Side-chain changes in an antibody Fv against a STAS domain

A surface that mixes exposed β-strands, hydrophobic side chains and carboxylates poses an awkward chemical problem: a binder has to cover the nonpolar parts without leaving buried polar groups unpaired. The site here was such a surface, on a STAS domain-containing protein from Paracoccaceae. All structures and changes in binding came from computation, and none was measured in the lab.

Target sequence: MVSGISLPENLDLGGASAFAEQLLGLRGENLGLDASAVQRLSGVGLEVLVAAALQWRADGKALEIIGWSEAALQALETLGASPSELFDEV

Starting Fv: VH: QVQLLESGGKLVKPGGSLRLSCAASGFTSDVYYDIWIRQAPGKGLEWISYIGVSENLKIYADSLMGRFTISRDNAKNSLYLQMNSLRTEDTAVYYCARREVGKGRIIIGGPRPDHWGQGTLVTVSS VL: DIVMTQSPLSLPVTPGEPASISCRSSQSLLDVFGKNYLEWYLQKPGQSPQLLIYLASKRASGVPDRFSGSGSGTDFTLKISRVEAEDAGVYYCMQNLRFPFTFGGGTKVEIK

Predicted structure:
């Protein structure tokens, strides 16, 4: 059971734009996001997440995305995501 | 030196309630996440709850069936676990655990706590 | 849920000899970025658990180099090259790729 802000089910053309606007309003604080509901993730959706990662990094704040759905992980693989400079492993 | 110290564990009857506390000290980062993990007597470890770098993100094991609530008061350097409708199966040593993370970093992995408290025993028995 | 299975359940070891502990997951722990979300913990008698290895193979700060982790996907191994008396305790693997995060059943290492 998860309580918090969720990524939308649909991170594609329309959904990605709306979510990008939501993220802009949340800047300035650490932020936690639940990725468990994602069913579709497009290249535009990935671009929104990468842009958010770079923005929180520039703001000096933490952004965590946890609970990635199976669908979202498959989409990341299909899109050839290369996250090494954006993801904190230590 | 960093320290986590749990308190509040005691004997309670089934159906009762109990709040556990975890006092944190000596941490240098103000960005961290916290976890409650329990261990029934003679058994292995079970993750039960998570509170993220932002207090807006809370995750619970489904086995808790909504009976427990995690919270954190950063002004008091304290983490809490409110336990309601306690069952004999909740008898365990309860650990709090923490990982400090860097500012300007994105966290993708699940919980990787570096620091654990010493535990507090909750006994649920008639 | 990802089930974590450890073997052996108990491992008596003579000081100075090597030890090897196996952990298997019911699903791959390898993410799209090439990382294995597998950790090893040690719980010494009467103590809380401590992190030894993260991302399958990286030693946590202060952990001696006699501890090494290896493996990928579903099969993982913790090795202790020369067991010392202070290494006694219960070793747990844990996956932190997918919610809920789950532990193996533990391997008790006893010094003989």
């Amino acid at each position: 059971m998860v309580s918090g802000i969720s990524l939308p089910e649909n991170l594609d053309l329309g959904g990605a734009s709306a979510f990008a606007e939501q993220l802009l309003g949340l800047r300035g604080e650490n932020l936690g996001l639940d990725a468990s509901a994602v069913q579709r993730l497009s290249g535009v959706g990935l671009e929104v997440l990468v842009a958010a990662a770079l923005q929180w990094r520039a703001d000096g704040k933490a952004l965590e995305i946890i609970g990635w759905s199976e669908a979202a992980l498959q989409a990341l693989e299909t899109l050839g995501a290369s996250p090494s400079e954006l993801f904190d492993e230590v | 030196q960093v320290q986590l110290l749990e308190s509040g564990g005691k004997l309670v009857k089934p159906g009762g309630s109990l709040r556990l506390s975890c006092a944190a000290s000596g941490f240098t980062s103000d960005v961290y996440y916290d976890i409650w993990i329990r261990q029934a007597p003679g058994k292995g470890l079970e993750w039960i709850s998570y509170i993220g770098v932002s207090e807006n993100l809370k995750i619970y094991a489904d086995s808790l069936m909504g009976r427990f609530t995690i919270s954190r008061d950063n002004a008091k350097n304290s983490l809490y676990l409110q336990m309601n409708s306690l069952r004999t199966e909740d008898t365990a040593v309860y650990y709090c655990a923490r990982r400090e993370v860097g500012k300007g970093r994105i966290i993708i992995g699940g919980p990787r706590p570096d620091h654990w408290g010493q535990g507090t025993l909750v006994t649920v028995s008639s | 849920d990802i089930v974590m299975t450890q073997s052996p359940l108990s491992l008596p070891v003579t000081p100075g000899e090597p030890a090897s502990i196996s952990c298997r997951s019911s699903q791959s722990l390898l993410d799209v970025f090439g990382k294995n979300y597998l950790e090893w913990y040690l719980q010494k008698p009467g103590q809380s658990p401590q992190l030894l290895i993260y991302l399958a193979s990286k030693r946590a700060s202060g952990v001696p180099d006699r501890f090494s982790g290896s493996g990928s996907g579903t099969d993982f191994t913790l090795k202790i090259s020369r067991v010392e008396a202070e290494d006694a305790g219960v070793y747990y693997c844990m996956q932190n790729l997918r919610f809920p995060f789950t532990f193996g059943g533990g391997t008790k290492v006893e010094i003989k």

Residues are numbered sequentially along each chain, and antibody residues are marked heavy or light. In the starting model, heavy CDR-H2 lay across target E64 and I66, CDR-H3 paired with the backbone of target L63 and I65, and light CDR-L1 reached target P83 and E89. Each variant was compared with the parent sequence, the best design up to that point.

1. Heavy I106V, in CDR-H3, was predicted to leave the stability of the complex about unchanged. Isoleucine had packed against target A53, L63 and L86 and made a backbone hydrogen bond with D88. Valine kept A53 and L63, exchanged L86 for F87 and lost that bond. This hydrophobic patch apparently accepted either branched side chain, and the parent sequence was retained.

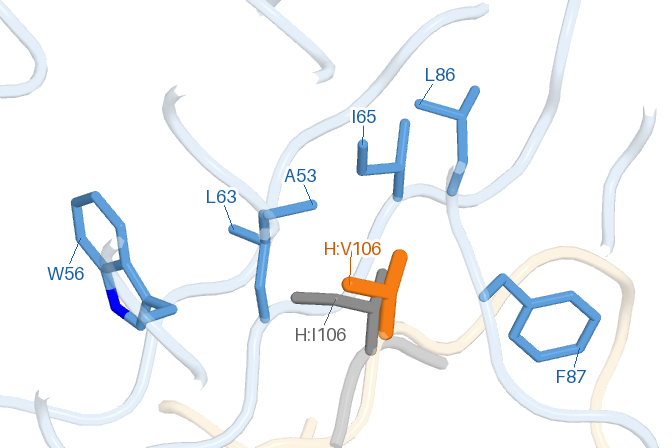
Heavy I106V near target A53, L63, L86 and F87, with the old side chain gray, the new one orange and target residues blue. In every panel, a dashed line is a polar contact in that particular model; the discussion ignores those that don't recur across predictions.

2. Heavy S54L, in CDR-H2, was predicted to destabilize the complex severely and was dropped. Serine had rested against target L31, whereas the leucine variant could not be placed on the target with confidence. Crowding by the larger side chain was plausible, but there were no reliable contacts to confirm it.

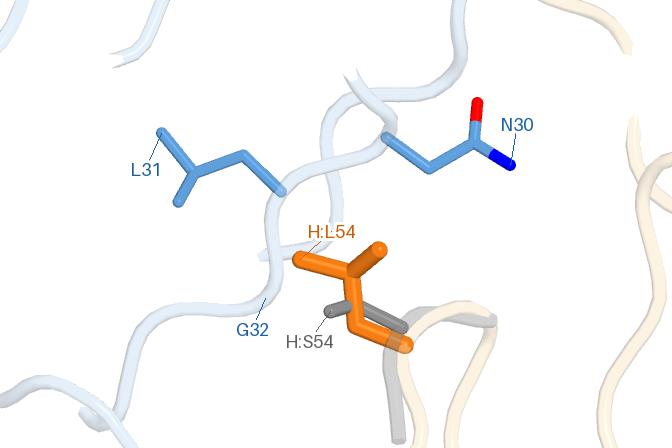
Heavy S54L beside target N30, L31 and G32.

3. Heavy I59T in CDR-H2 and G109R in CDR-H3 together destabilized the predicted complex, and neither was kept. Isoleucine had bridged target V2 and I66, but threonine reached only V2. Glycine had grazed target I66, while arginine lay against L73. Thinner hydrophobic cover over I66 may have been the cost, although the two changes could not be separated.

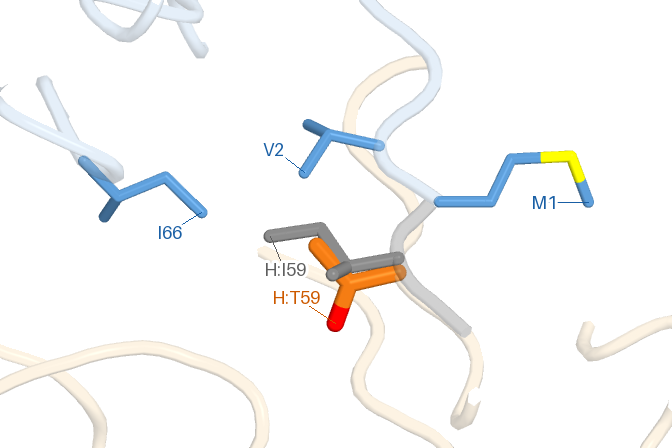
Heavy I59T with target M1, V2 and I66.

4. With heavy Y50W, in CDR-H2, the prediction was a large destabilization, so tyrosine stayed. It had hydrogen-bonded to target E64 and packed on both E64 and I66; tryptophan held only I66. Heavy Y33 took over the bond to E64, but heavy I106 lost target L63 and L86, and heavy G104 its backbone bond to K61. The bulkier ring seemed to have unsettled CDR-H3.

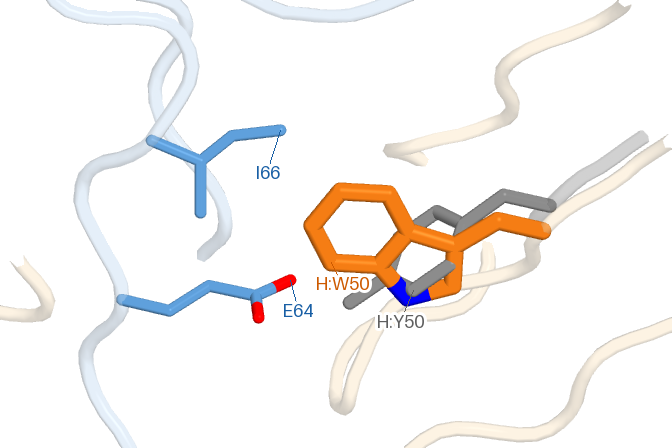
Heavy Y50W next to target E64 and I66.

5. Light F99Y, in CDR-L3, was predicted to stabilize the complex. Phenylalanine had made no lasting contact with the target. Tyrosine hydrogen-bonded to target D34 and S36 and packed against V2, D34 and G67. The added hydroxyl probably anchored the ring by finding polar partners, and this variant became the parent sequence.

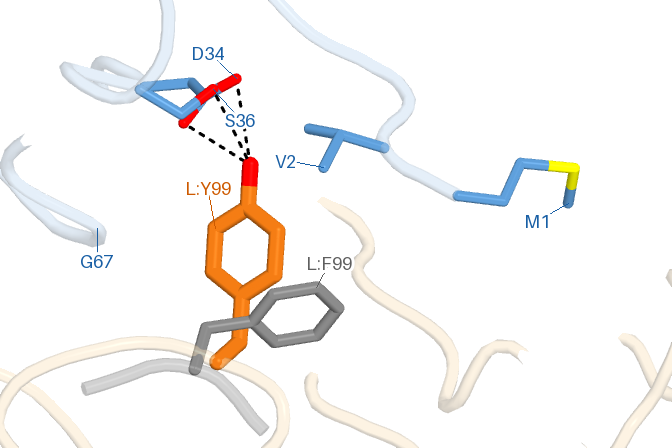
Light F99Y among target M1, V2, D34, S36 and G67.

6. Heavy I108T, in CDR-H3, stabilized the modelled complex and was carried forward. Isoleucine had packed on target W68 and F87. Threonine still touched F87 and now hydrogen-bonded to W68 and the backbone of I65, while heavy R99, V101 and R105 gained packing on target V90. This aromatic-lined spot also offered polar partners, which threonine, with both a methyl and a hydroxyl, appeared well suited to meet.

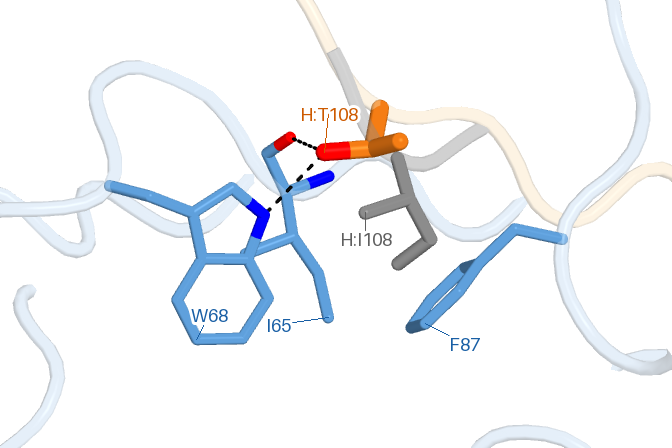
Heavy I108T with target I65, W68 and F87.

7. Heavy G52S in CDR-H2, combined with I106L in CDR-H3, was predicted to destabilize the complex strongly, and the pair was discarded. Like the glycine, serine made only glancing contact near target E64, but heavy L57 lost its packing there. Leucine kept target A53, L63 and F87, traded R57 for I65 and added a backbone bond to L86. Heavy R105 came close to the like-charged target R57, and heavy R99 and V101 left V90. Either change could have caused these shifts.

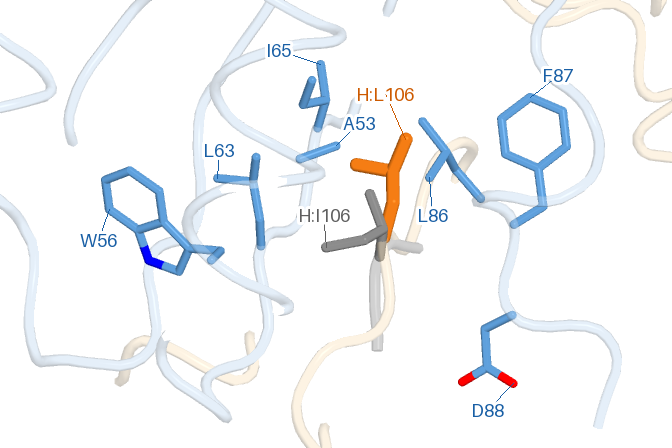
Heavy I106L surrounded by target A53, L63, I65, L86, F87 and D88.

8. For heavy V53F, in CDR-H2, the model predicted a less stable complex, and valine was retained. Phenylalanine preserved the contacts with target A62 and E64 but exchanged N30 for L63. Heavy V31 also left target N30, and heavy V101 and R105 lost V90. The ring may have been too large to fit without displacing neighbouring loops.

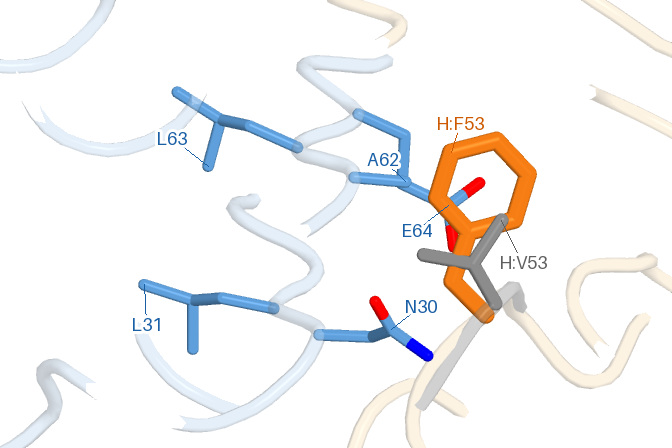
Heavy V53F near target N30, A62, L63 and E64.

9. Heavy R105K and I106V, adjacent in CDR-H3, were together predicted to stabilize the complex and entered the parent sequence. Lysine kept arginine's backbone bond to target L63 and its packing on D88 and V90, but not the salt bridge to D88. Valine reproduced the isoleucine's contacts, and heavy N56 gained a bond to the backbone of target G32. These differences did not clearly explain the gain. I106V had been neutral alone, but in an earlier background, so neither change could take sole credit.

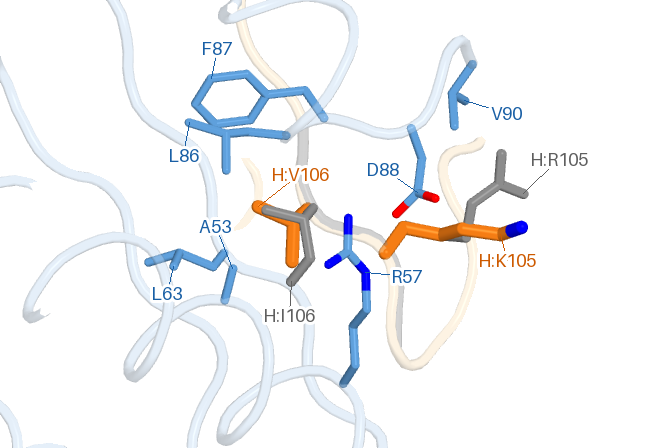
Heavy R105K and I106V with target A53, R57, L63, F87, D88 and V90.

10. Heavy V31P, in CDR-H1, made little difference to predicted stability and was not adopted. Proline kept valine's contact with target N30 and added A62, while light F33 lost target A81. Either compact nonpolar residue seemed adequate at this edge of the site.

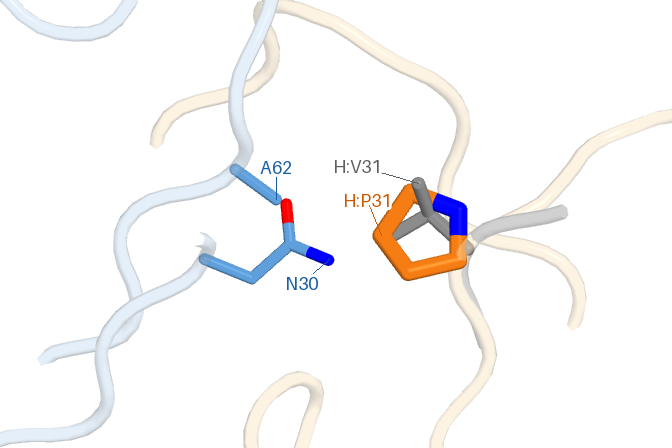
Heavy V31P beside target N30 and A62.

11. Heavy N56K in CDR-H2 and K105V in CDR-H3 were predicted to destabilize the complex as a pair, leaving the parent sequence in place. Asparagine's bond to the backbone of target G32 disappeared, with the new lysine only brushing S3 and G4. Valine at heavy 105 maintained the backbone bond to target L63 but packed on E89 instead of D88 and V90. Losing either the amide or the long cationic chain near the acidic tail could have mattered.

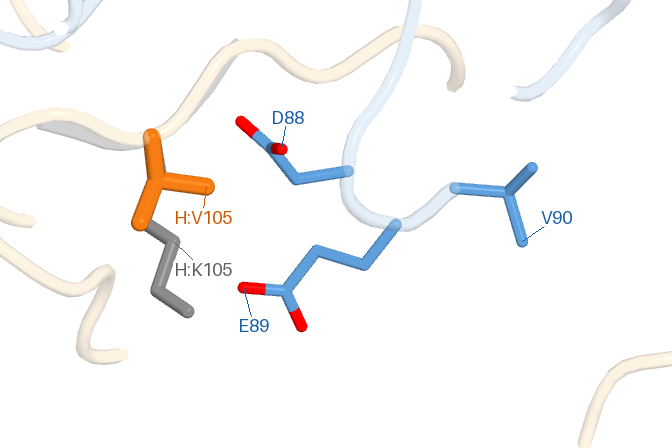
Heavy K105V with target D88, E89 and V90.

12. Heavy S54R in CDR-H2, made with R112P in CDR-H3, gave a predicted destabilization and was set aside. The new arginine still packed on target N30 and L31 and formed a salt bridge with E29, but lost serine's bond to the N30 backbone. Proline gave up the bond from heavy R112 to the backbone of target V90, and the salt bridge between light K35 and target E89 also went. The new ion pair apparently did not repay these losses.

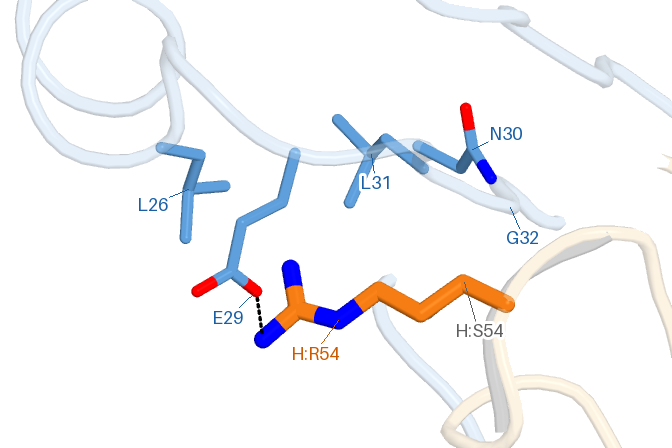
Heavy S54R near target E29, N30, L31 and G32.

13. Heavy T108P was predicted to destabilize the complex, so threonine remained. Proline still packed on target F87 but, lacking a hydroxyl, made neither the bond to W68 nor that to the I65 backbone. Heavy N56 also lost its bond to target G32. This supported a polar role for threonine, although proline may also have strained the loop.

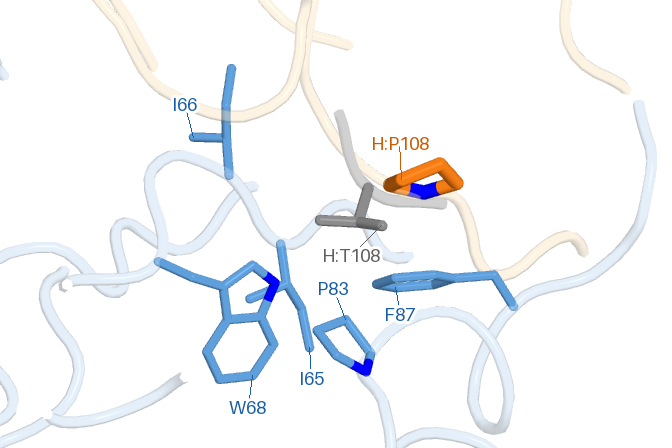
Heavy T108P with target I65, W68, P83 and F87.

14. Heavy S54G left the predicted stability essentially the same, and the parent sequence stood. Serine's packing and its bond to the target N30 backbone gave way to faint contact with N30, L31 and G32, while heavy N56 packed on G32. Considering the leucine and arginine variants too, small size probably mattered more here than the hydroxyl.

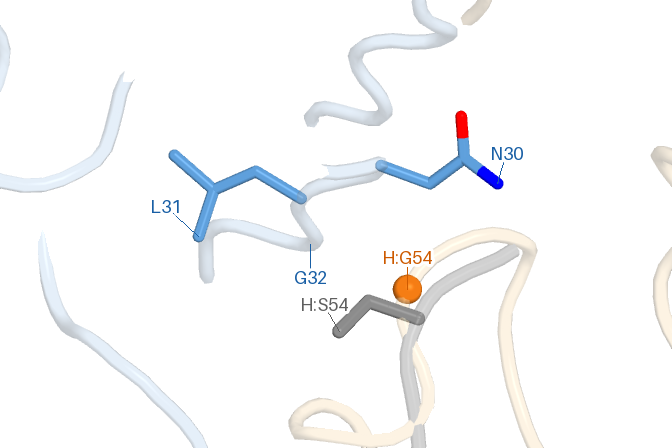
Heavy S54G beside target N30, L31 and G32.

15. Heavy N56S together with the reversion T108I was predicted to destabilize the complex greatly, and both were rejected. Serine lost the bond to target G32 and merely skimmed S3 and G4. Isoleucine packed on target P83 and F87 but forfeited the bonds to I65 and W68. The earlier single changes at heavy 108 suggested that losing threonine contributed; the share due to N56S was unresolved.

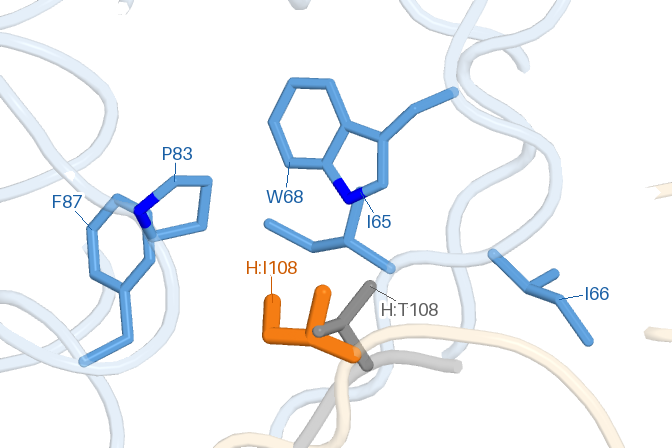
Heavy T108I with target I65, W68, P83 and F87.

The best design was variant 9, carrying light F99Y and heavy R105K, I106V and I108T. It was predicted to form a far more stable complex than the starting Fv, with a confidently modelled interface.

Final Fv: VH: QVQLLESGGKLVKPGGSLRLSCAASGFTSDVYYDIWIRQAPGKGLEWISYIGVSENLKIYADSLMGRFTISRDNAKNSLYLQMNSLRTEDTAVYYCARREVGKGKVITGGPRPDHWGQGTLVTVSS VL: DIVMTQSPLSLPVTPGEPASISCRSSQSLLDVFGKNYLEWYLQKPGQSPQLLIYLASKRASGVPDRFSGSGSGTDFTLKISRVEAEDAGVYYCMQNLRYPFTFGGGTKVEIK

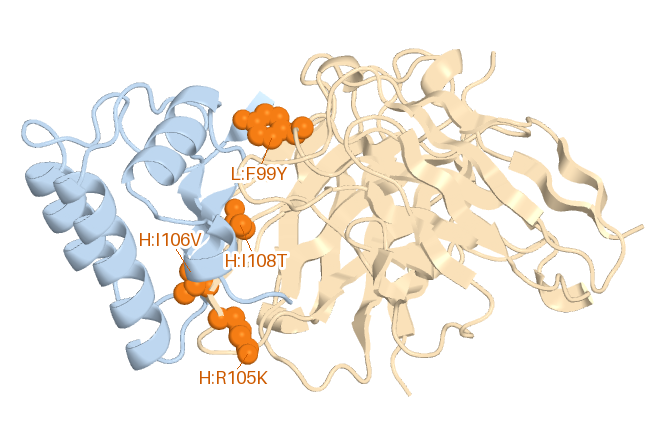
The final complex, with the target pale blue, the binder pale orange and side chains that differ from the start as orange spheres.

The predictions favored a binder that paired heavy K105 and I107 with the backbone of target L63 and I65 and supplied well-placed hydroxyls nearby. The clearest preferences were tyrosine at light 99 for target D34 and S36, threonine at heavy 108 for W68 and the I65 backbone, and tyrosine at heavy 50 for E64. Hydrophobic packing was best served by valine at heavy 53, valine or isoleucine at heavy 106, and a small residue at heavy 54.

Less firmly, because the evidence came from paired changes, they favored isoleucine at heavy 59 over target V2 and I66, asparagine at heavy 56 for the G32 backbone, and lysine at heavy 105 and arginine at heavy 112 along the acidic tail. They argued against added bulk at heavy 50, 53 and 54, against removing the hydroxyl at heavy 108, and against treating a new salt bridge as sufficient evidence of improvement.